# Designing a minibinder against a Parcubacteria mRNA interferase

A tyrosine sits on a strand of our target, an mRNA interferase from the Parcubacteria group, in a site that mixes hydrophobic strand residues with polar and charged loops. Facing it is a helical minibinder of 88 residues. Every structure and binding outcome here is computed, and none is measured.

Target sequence: MYIPDQGDIIYFNFSPSVGREQKGVRPAMVISRDIFNQSSGLAVVCPITSKQKNYPFEVLVEADQIYGFALIDQARAIDYNAREFKFISRAGAALIEEIKAKFISIVS

Starting binder: SRELIMRLRDVLNKVHAMAKTDKKIAREYQALLSLMDAVSDYEERIGGEDPEAVERAYEEMLDIAEAAANREPDAMERLQALKARLEQ

Predicted starting complex, target first:
Amino acid sequence: MYIPDQGDIIYFNFSPSVGREQKGVRPAMVISRDIFNQSSGLAVVCPITSKQKNYPFEVLVEADQIYGFALIDQARAIDYNAREFKFISRAGAALIEEIKAKFISIVS
Amino acid sequence: SRELIMRLRDVLNKVHAMAKTDKKIAREYQALLSLMDAVSDYEERIGGEDPEAVERAYEEMLDIAEAAANREPDAMERLQALKARLEQ
Repeated sequence: MYIPDQGDIIYFNFSPSVGREQKGVRPAMVISRDIFNQSSGLAVVCPITSKQKNYPFEVLVEADQIYGFALIDQARAIDYNAREFKFISRAGAALIEEIKAKFISIVS
Repeated sequence: SRELIMRLRDVLNKVHAMAKTDKKIAREYQALLSLMDAVSDYEERIGGEDPEAVERAYEEMLDIAEAAANREPDAMERLQALKARLEQ
């Protein structure tokens, strides 16, 4: 079985969800580490949109023919065994470090 | 439906793989990512009032993704038309 790893880019259906969180199918980046993912059964993911929205916490994603903007402030924990996801590609190390730095700046 | 979303993701991954060696398909794949945003925005606006319209939008998006995977010449035109309709 596939275990999500930090830097994986996946298709994920954010629907259905409770309340107003339905976002439909879109690419997302896994930001939590595989050790956490494996032990918890959860993965923290950020949605990727194709349009720049000029939010202060968006990060440009250019990886393996994928172009979009990761929305760091919309990170969400998902149960990847109960919810279906589909691997697309992996982000490069530089992009992973940029996203981590953005997350740290929010909470530090 | 769940089956529709599973098929869509499989076809999108096929198009993604083709995009690595085909510039026309690369443009179509990028446009499909943009269409996914439009469908998601549409679902957010309409889904409570008309869930069947959202299902039809996903079905049409799947048809377009399959057209791209089959190298049909009208895939981009159909994509742009659906996106425009959903965004009005």

The tyrosine is the target's Y11. At the start, the binder meets it with R9, L12 and N13 from helix 1 and with Y29 and M36 from helix 2. Each mutant is made from the running best and compared with it, and all mutations are in the binder.

## R2K and I5V

What comes of two conservative mutations early in helix 1?

Prediction: The mutant scores above the starting design and becomes the running best. K2 gives up the arginine's salt bridge to target E84, while the smaller V5 still rests against target V25. That bridge appears dispensable, though these contacts do not explain the gain.

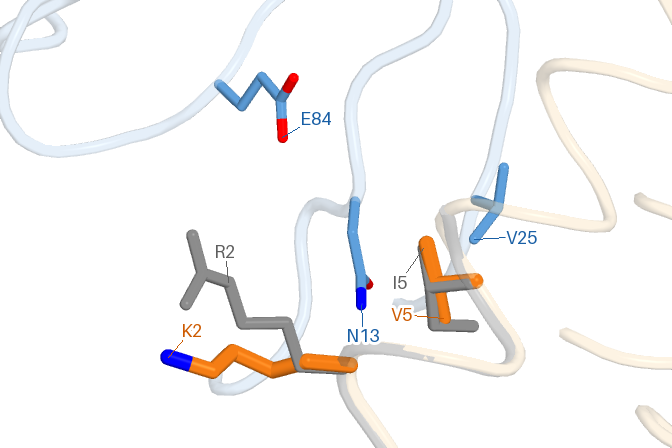
R2K and I5V near target N13, V25 and E84, with old side chains gray, new ones orange and target residues blue. These views use one predicted model apiece and draw its polar contacts as dashes; the text counts only contacts that most of the models share.

## V5I and Y29S

What if isoleucine returns to position 5 while Y29, on helix 2, becomes serine?

Prediction: Modelled binding is much weaker. I5 reaches target N13 as well as V25, but S29 loses the hydrogen bond to target Y11 and finds no lasting partner. Serine is probably too short to span the gap, although its effect is not isolated.

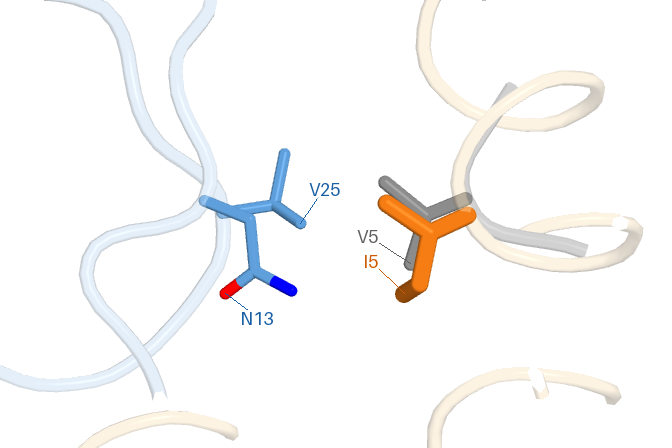
V5I beside target N13 and V25.

## S34D and Y58V

How does the binder fare with aspartate at 34 on helix 2 and valine at 58 on helix 3?

Prediction: It scores far below the running best, and the model cannot place it reliably. Y58 lies against target V25 and hydrogen-bonds to its backbone, a bond that valine's side chain cannot make. S34 only grazes target S50, but a charge there may also cost something.

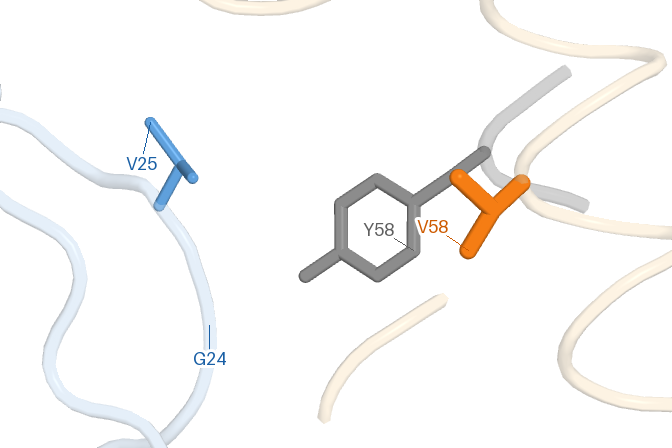
Y58V with target G24 and V25.

## N13M and Q30I

What happens when an amide on each of the first two helices turns hydrophobic?

Prediction: By the model, this mutant is far less likely to bind, and its placement is uncertain. N13 and Q30 hydrogen-bond to the target backbone at F87 and Y67, respectively. Methionine and isoleucine cannot supply those bonds, which may explain the drop.

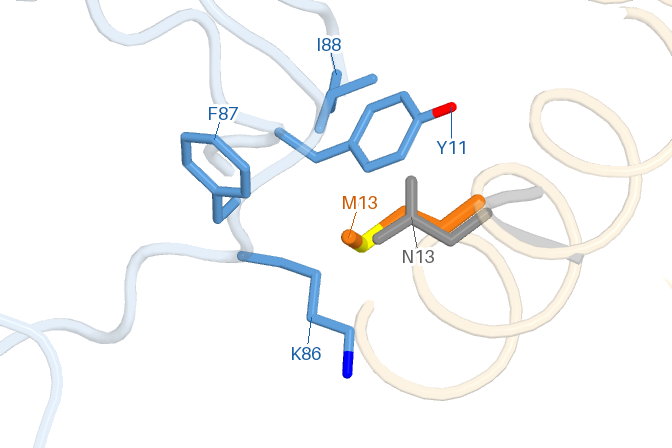
N13M laid onto the earlier design's pose, near target Y11, K86, F87 and I88.

## L12V and L33D

Suppose one leucine becomes valine and another aspartate: what follows?

Prediction: Computed binding is greatly reduced, and no dependable complex emerges. In the running best, L12 touches target Y11 and L33, on helix 2, touches target P27. Shortening the first and charging the second plausibly disrupts this nonpolar packing.

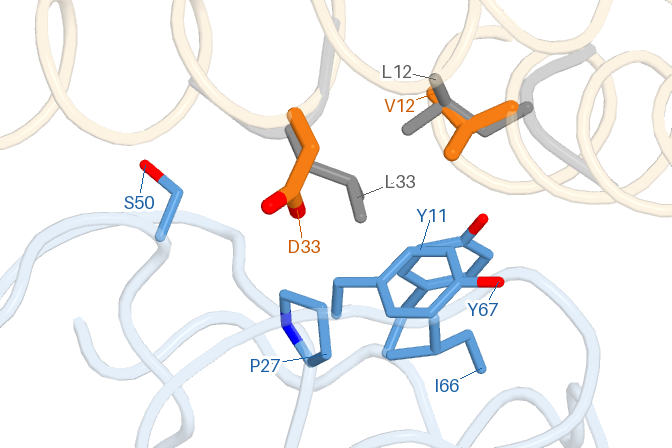
L12V and L33D laid onto the earlier design's pose, near target Y11, P27, I66 and Y67.

## A26V and S34R

What does enlarging two small residues of helix 2 do?

Prediction: The mutant scores far below the running best, with no trustworthy position on the target. A26 only brushes target Q65, as S34 does target S50. Crowding is possible, but such faint contacts leave the cause unclear.

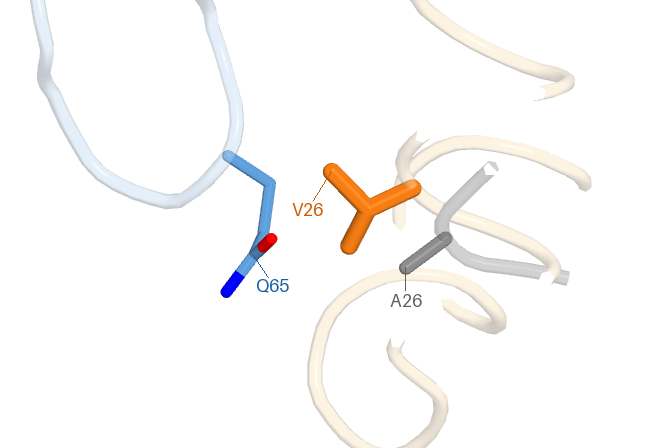
A26V beside target Q65.

## H16V and A26Q

How about valine at 16 on helix 1, together with glutamine at 26?

Prediction: Binding is expected to be much weaker, and the model settles on no clear arrangement. H16 hydrogen-bonds to the backbone of target D64 and leans on target I88. Valine lacks both its polarity and its reach, though the larger residue at 26 may share the blame.

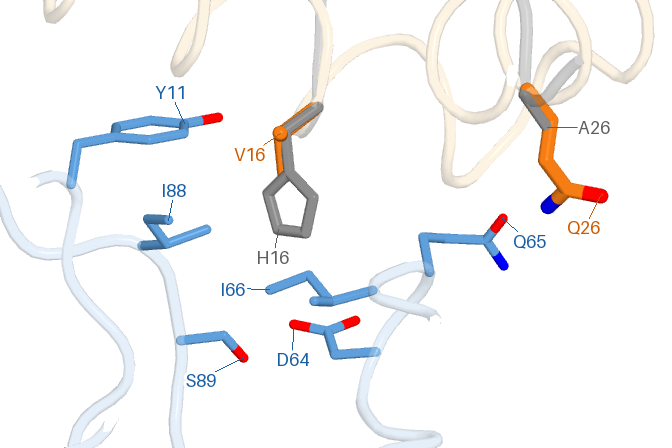
H16V and A26Q laid onto the earlier design's pose, near target D64, Q65 and I88.

## R9F and H16Y

What if helix 1 presents phenylalanine at 9 and tyrosine at 16?

Prediction: Modelled binding is greatly improved, and both mutations join the running best. F9 gives up the arginine's salt bridge and hydrogen bond with target E84. It keeps the packing against target Y11, V25 and K86 and extends it to F12, E84 and F85.

Y16 retains contact with target I88, hydrogen-bonds to target D64 and S89, and spreads over the target's D64, Q65 and I66. Broad rings seem to suit these surfaces, even though binder S40 loses its hydrogen bonds. Neither mutation can take the credit alone.

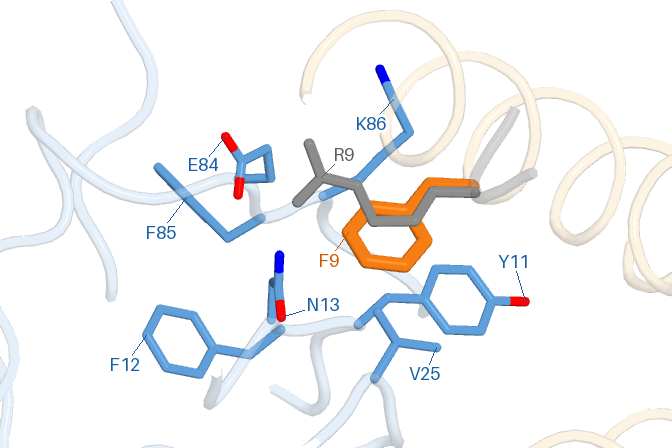
R9F among target Y11, F12, V25, E84, F85 and K86.

## A26N and M36F

How does helix 2 respond to asparagine at 26 and a ring at 36?

Prediction: The mutant scores below the running best. F36 meets the same target residues as methionine (Y11, V25, R26 and P27), and N26 still only skims target Q65. Y16 loses its bond to target S89, so the added bulk may shift the fit.

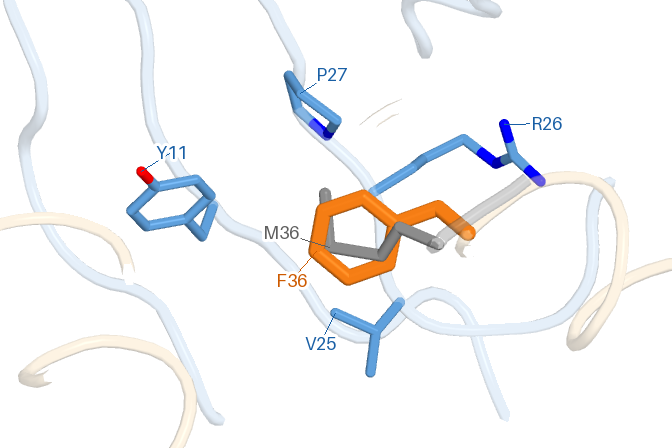
M36F with target Y11, V25, R26 and P27.

## L33Q and S34A

What results when position 33 becomes polar and its neighbour sheds a hydroxyl?

Prediction: Computed binding is stronger, and this mutant is the new running best. Where leucine rests on target I66, Q33 hydrogen-bonds to the target backbone at Q65 and Y67. A34, like serine, hardly meets target S50. Glutamine can donate hydrogen bonds that leucine and the earlier aspartate cannot, a plausible advantage, although S34A may contribute.

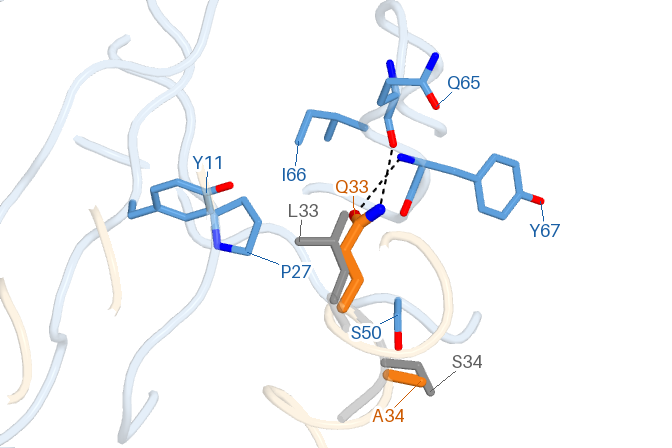
L33Q and S34A near target S50, Q65, I66 and Y67.

## L8W and L12N

What if two leucines of helix 1 become tryptophan and asparagine?

Prediction: The model finds binding far less likely and offers no reliable complex. L12 sits against target Y11, while L8 only just reaches target V25. Asparagine may cover the tyrosine poorly, and tryptophan may not fit. Both mutants that replace L12 fare badly, but each carries another mutation.

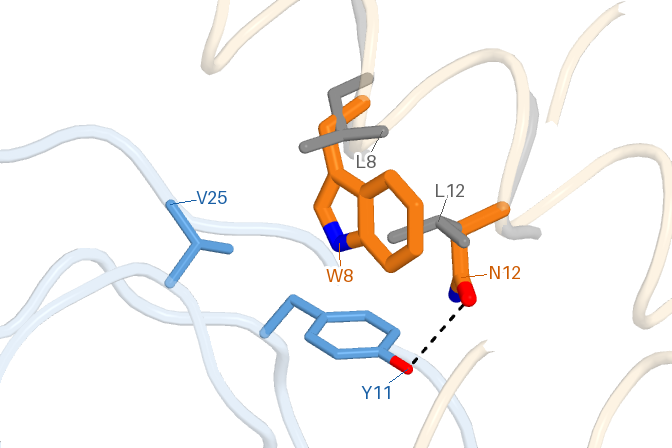
L8W and L12N beside target Y11 and V25.

## K2R and N13R

What is the effect of arginine at both 2 and 13?

Prediction: Expected binding is reduced. R2 keeps the lysine's present contacts with target A82 and E84. R13 leaves target Y11 and the F87 backbone, lying instead along target K86 and I88 and bonding to the I88 backbone. The shorter asparagine seems the better match.

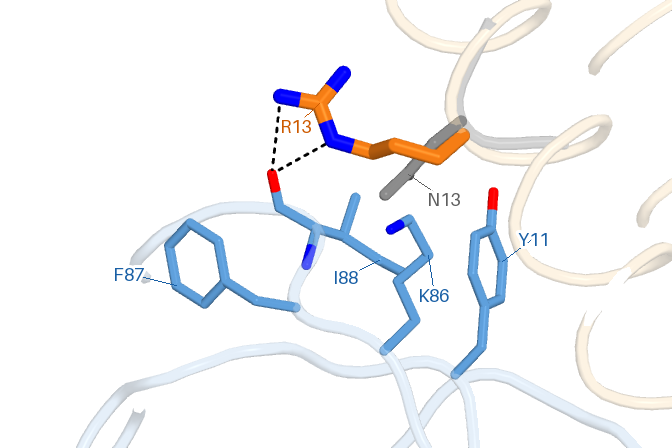
N13R among target Y11, K86, F87 and I88.

## F9H and Y16W

Does the kind of ring matter, with histidine at 9 and tryptophan at 16?

Prediction: This pair scores far below the running best, and the binder's position becomes doubtful. Histidine is more polar than F9, which covers target Y11, F12 and V25. Tryptophan is bulkier than Y16 and lacks its hydroxyl for bonding to target S89. Being aromatic is apparently insufficient at one or both positions.

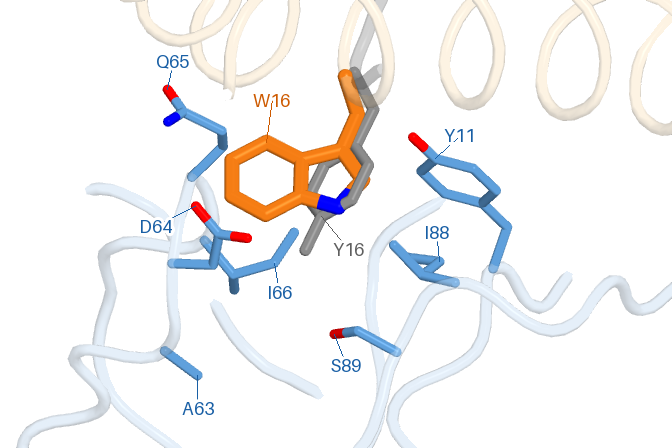
Y16W laid onto the earlier design's pose, near target D64, Q65, I66, I88 and S89.

## D10E and Y29W

What do a longer acid on helix 1 and a larger ring on helix 2 bring?

Prediction: Modelled binding is weaker. E10 loses the aspartate's salt bridge to target K86. W29 touches target Y11 and Q65 but lacks the tyrosine's hydrogen bond to Y11 and its contact with target I66. Either mutation could account for the decline.

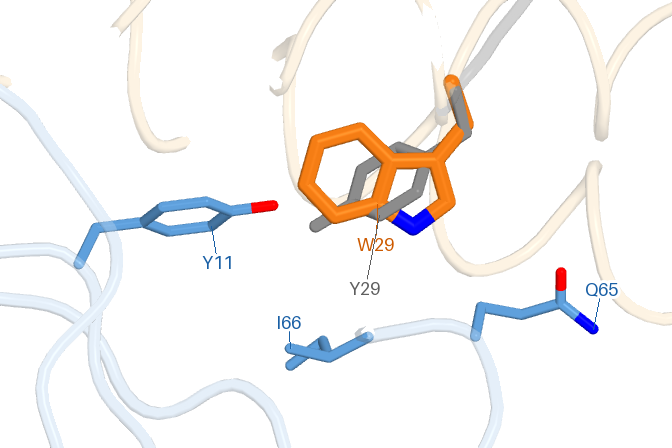
Y29W with target Y11, Q65 and I66.

## D10E and A26L

And if the same glutamate is paired with leucine at 26?

Prediction: Computed binding is sharply reduced. Neither new residue holds a stable target contact, so the bridge to target K86 is again missing. Binder N13 also lets go of target Y11 and F87. The pattern suggests that the acid's length matters and that position 26 prefers a small residue, though neither is tested alone.

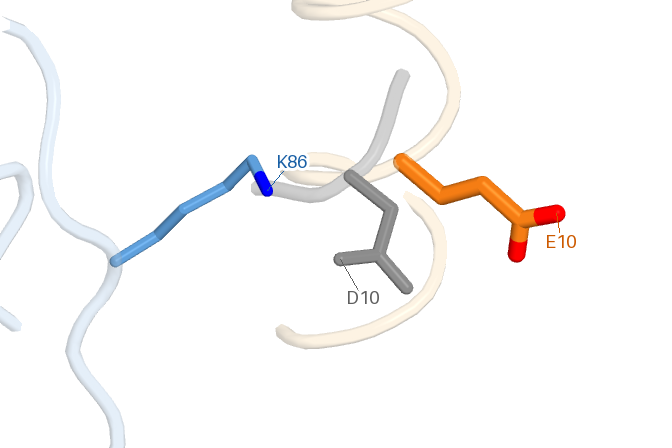
D10E beside target K86.

## Y16N and Q33L

Where do asparagine at 16 and a return to leucine at 33 leave the design?

Prediction: It is less likely to bind, by the model. Of the tyrosine's target partners, N16 keeps only Q65. L33 makes glancing contacts in place of the bonds to the target backbone at Q65 and Y67. Both losses probably count.

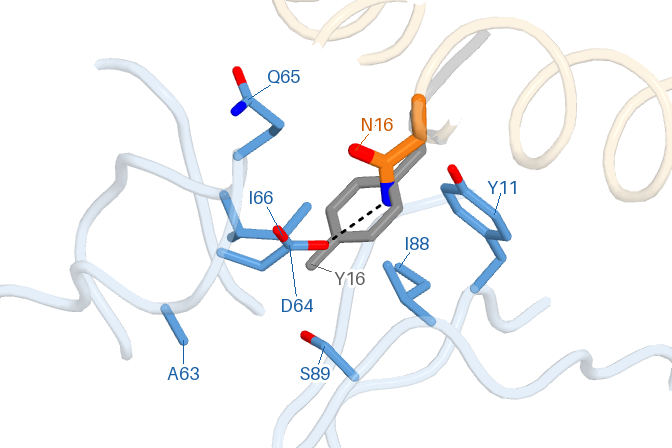
Y16N near target D64, Q65, I66, I88 and S89.

## Y16H and Y29F

What happens when two tyrosines become histidine and phenylalanine?

Prediction: The mutant scores below the running best. H16 bonds to the backbone of target D64 and touches target I88, but misses the tyrosine's other partners. F29 stays against target Q65 and I66 without the hydrogen bond to target Y11. The hydroxyls may be useful at both positions, as may the larger ring at 16.

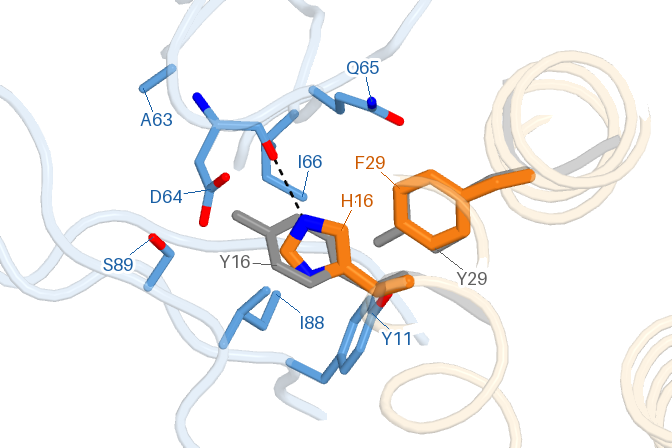
Y16H and Y29F near target Y11, D64, Q65, I66, I88 and S89.

## What does this target want from a binder?

The best design overall emerges from the L33Q and S34A step and also carries R2K, I5V, R9F and H16Y. Its predicted binding is far stronger than that of the start, and its interface is modelled with confidence.

Final binder: SKELVMRLFDVLNKVYAMAKTDKKIAREYQALQALMDAVSDYEERIGGEDPEAVERAYEEMLDIAEAAANREPDAMERLQALKARLEQ

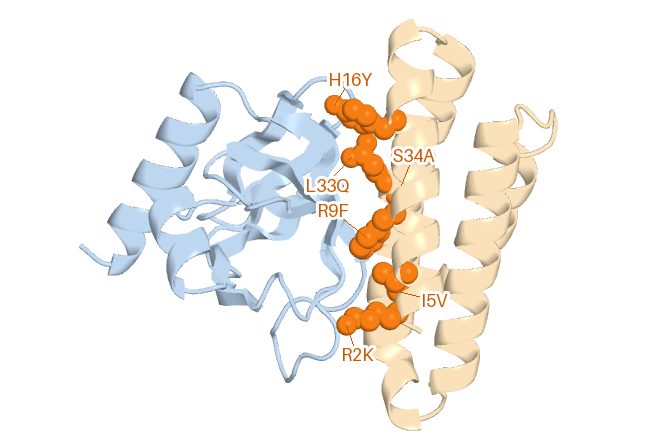
The whole final complex, with the target pale blue, the binder pale orange and side chains that differ from the start as orange spheres.

Because the mutations come in pairs, preferences at single positions are inferences. On helix 1, the predictions favor phenylalanine at 9 over the target's Y11, F12, V25 and F85, and tyrosine at 16 between the target's D64 and S89. They also favor keeping aspartate at 10 for target K86, leucine at 12 for target Y11, and asparagine at 13 for the backbone of target F87.

On helices 2 and 3, they favor well-placed hydrogen bonds: tyrosine at 29 for target Y11, glutamines at 30 and 33 for the target backbone around Q65, and tyrosine at 58 for the backbone of target V25. Binder D37 and K20 form salt bridges with target R26 and D64, though no mutant tests them.

The predictions argue against enlarging alanine 26, putting a charge at 33 or 34, or replacing the interface tyrosines with short side chains. What they favor throughout is a binder that covers the target's hydrophobic strand residues with rings of the right size and meets its exposed backbone with neutral polar groups.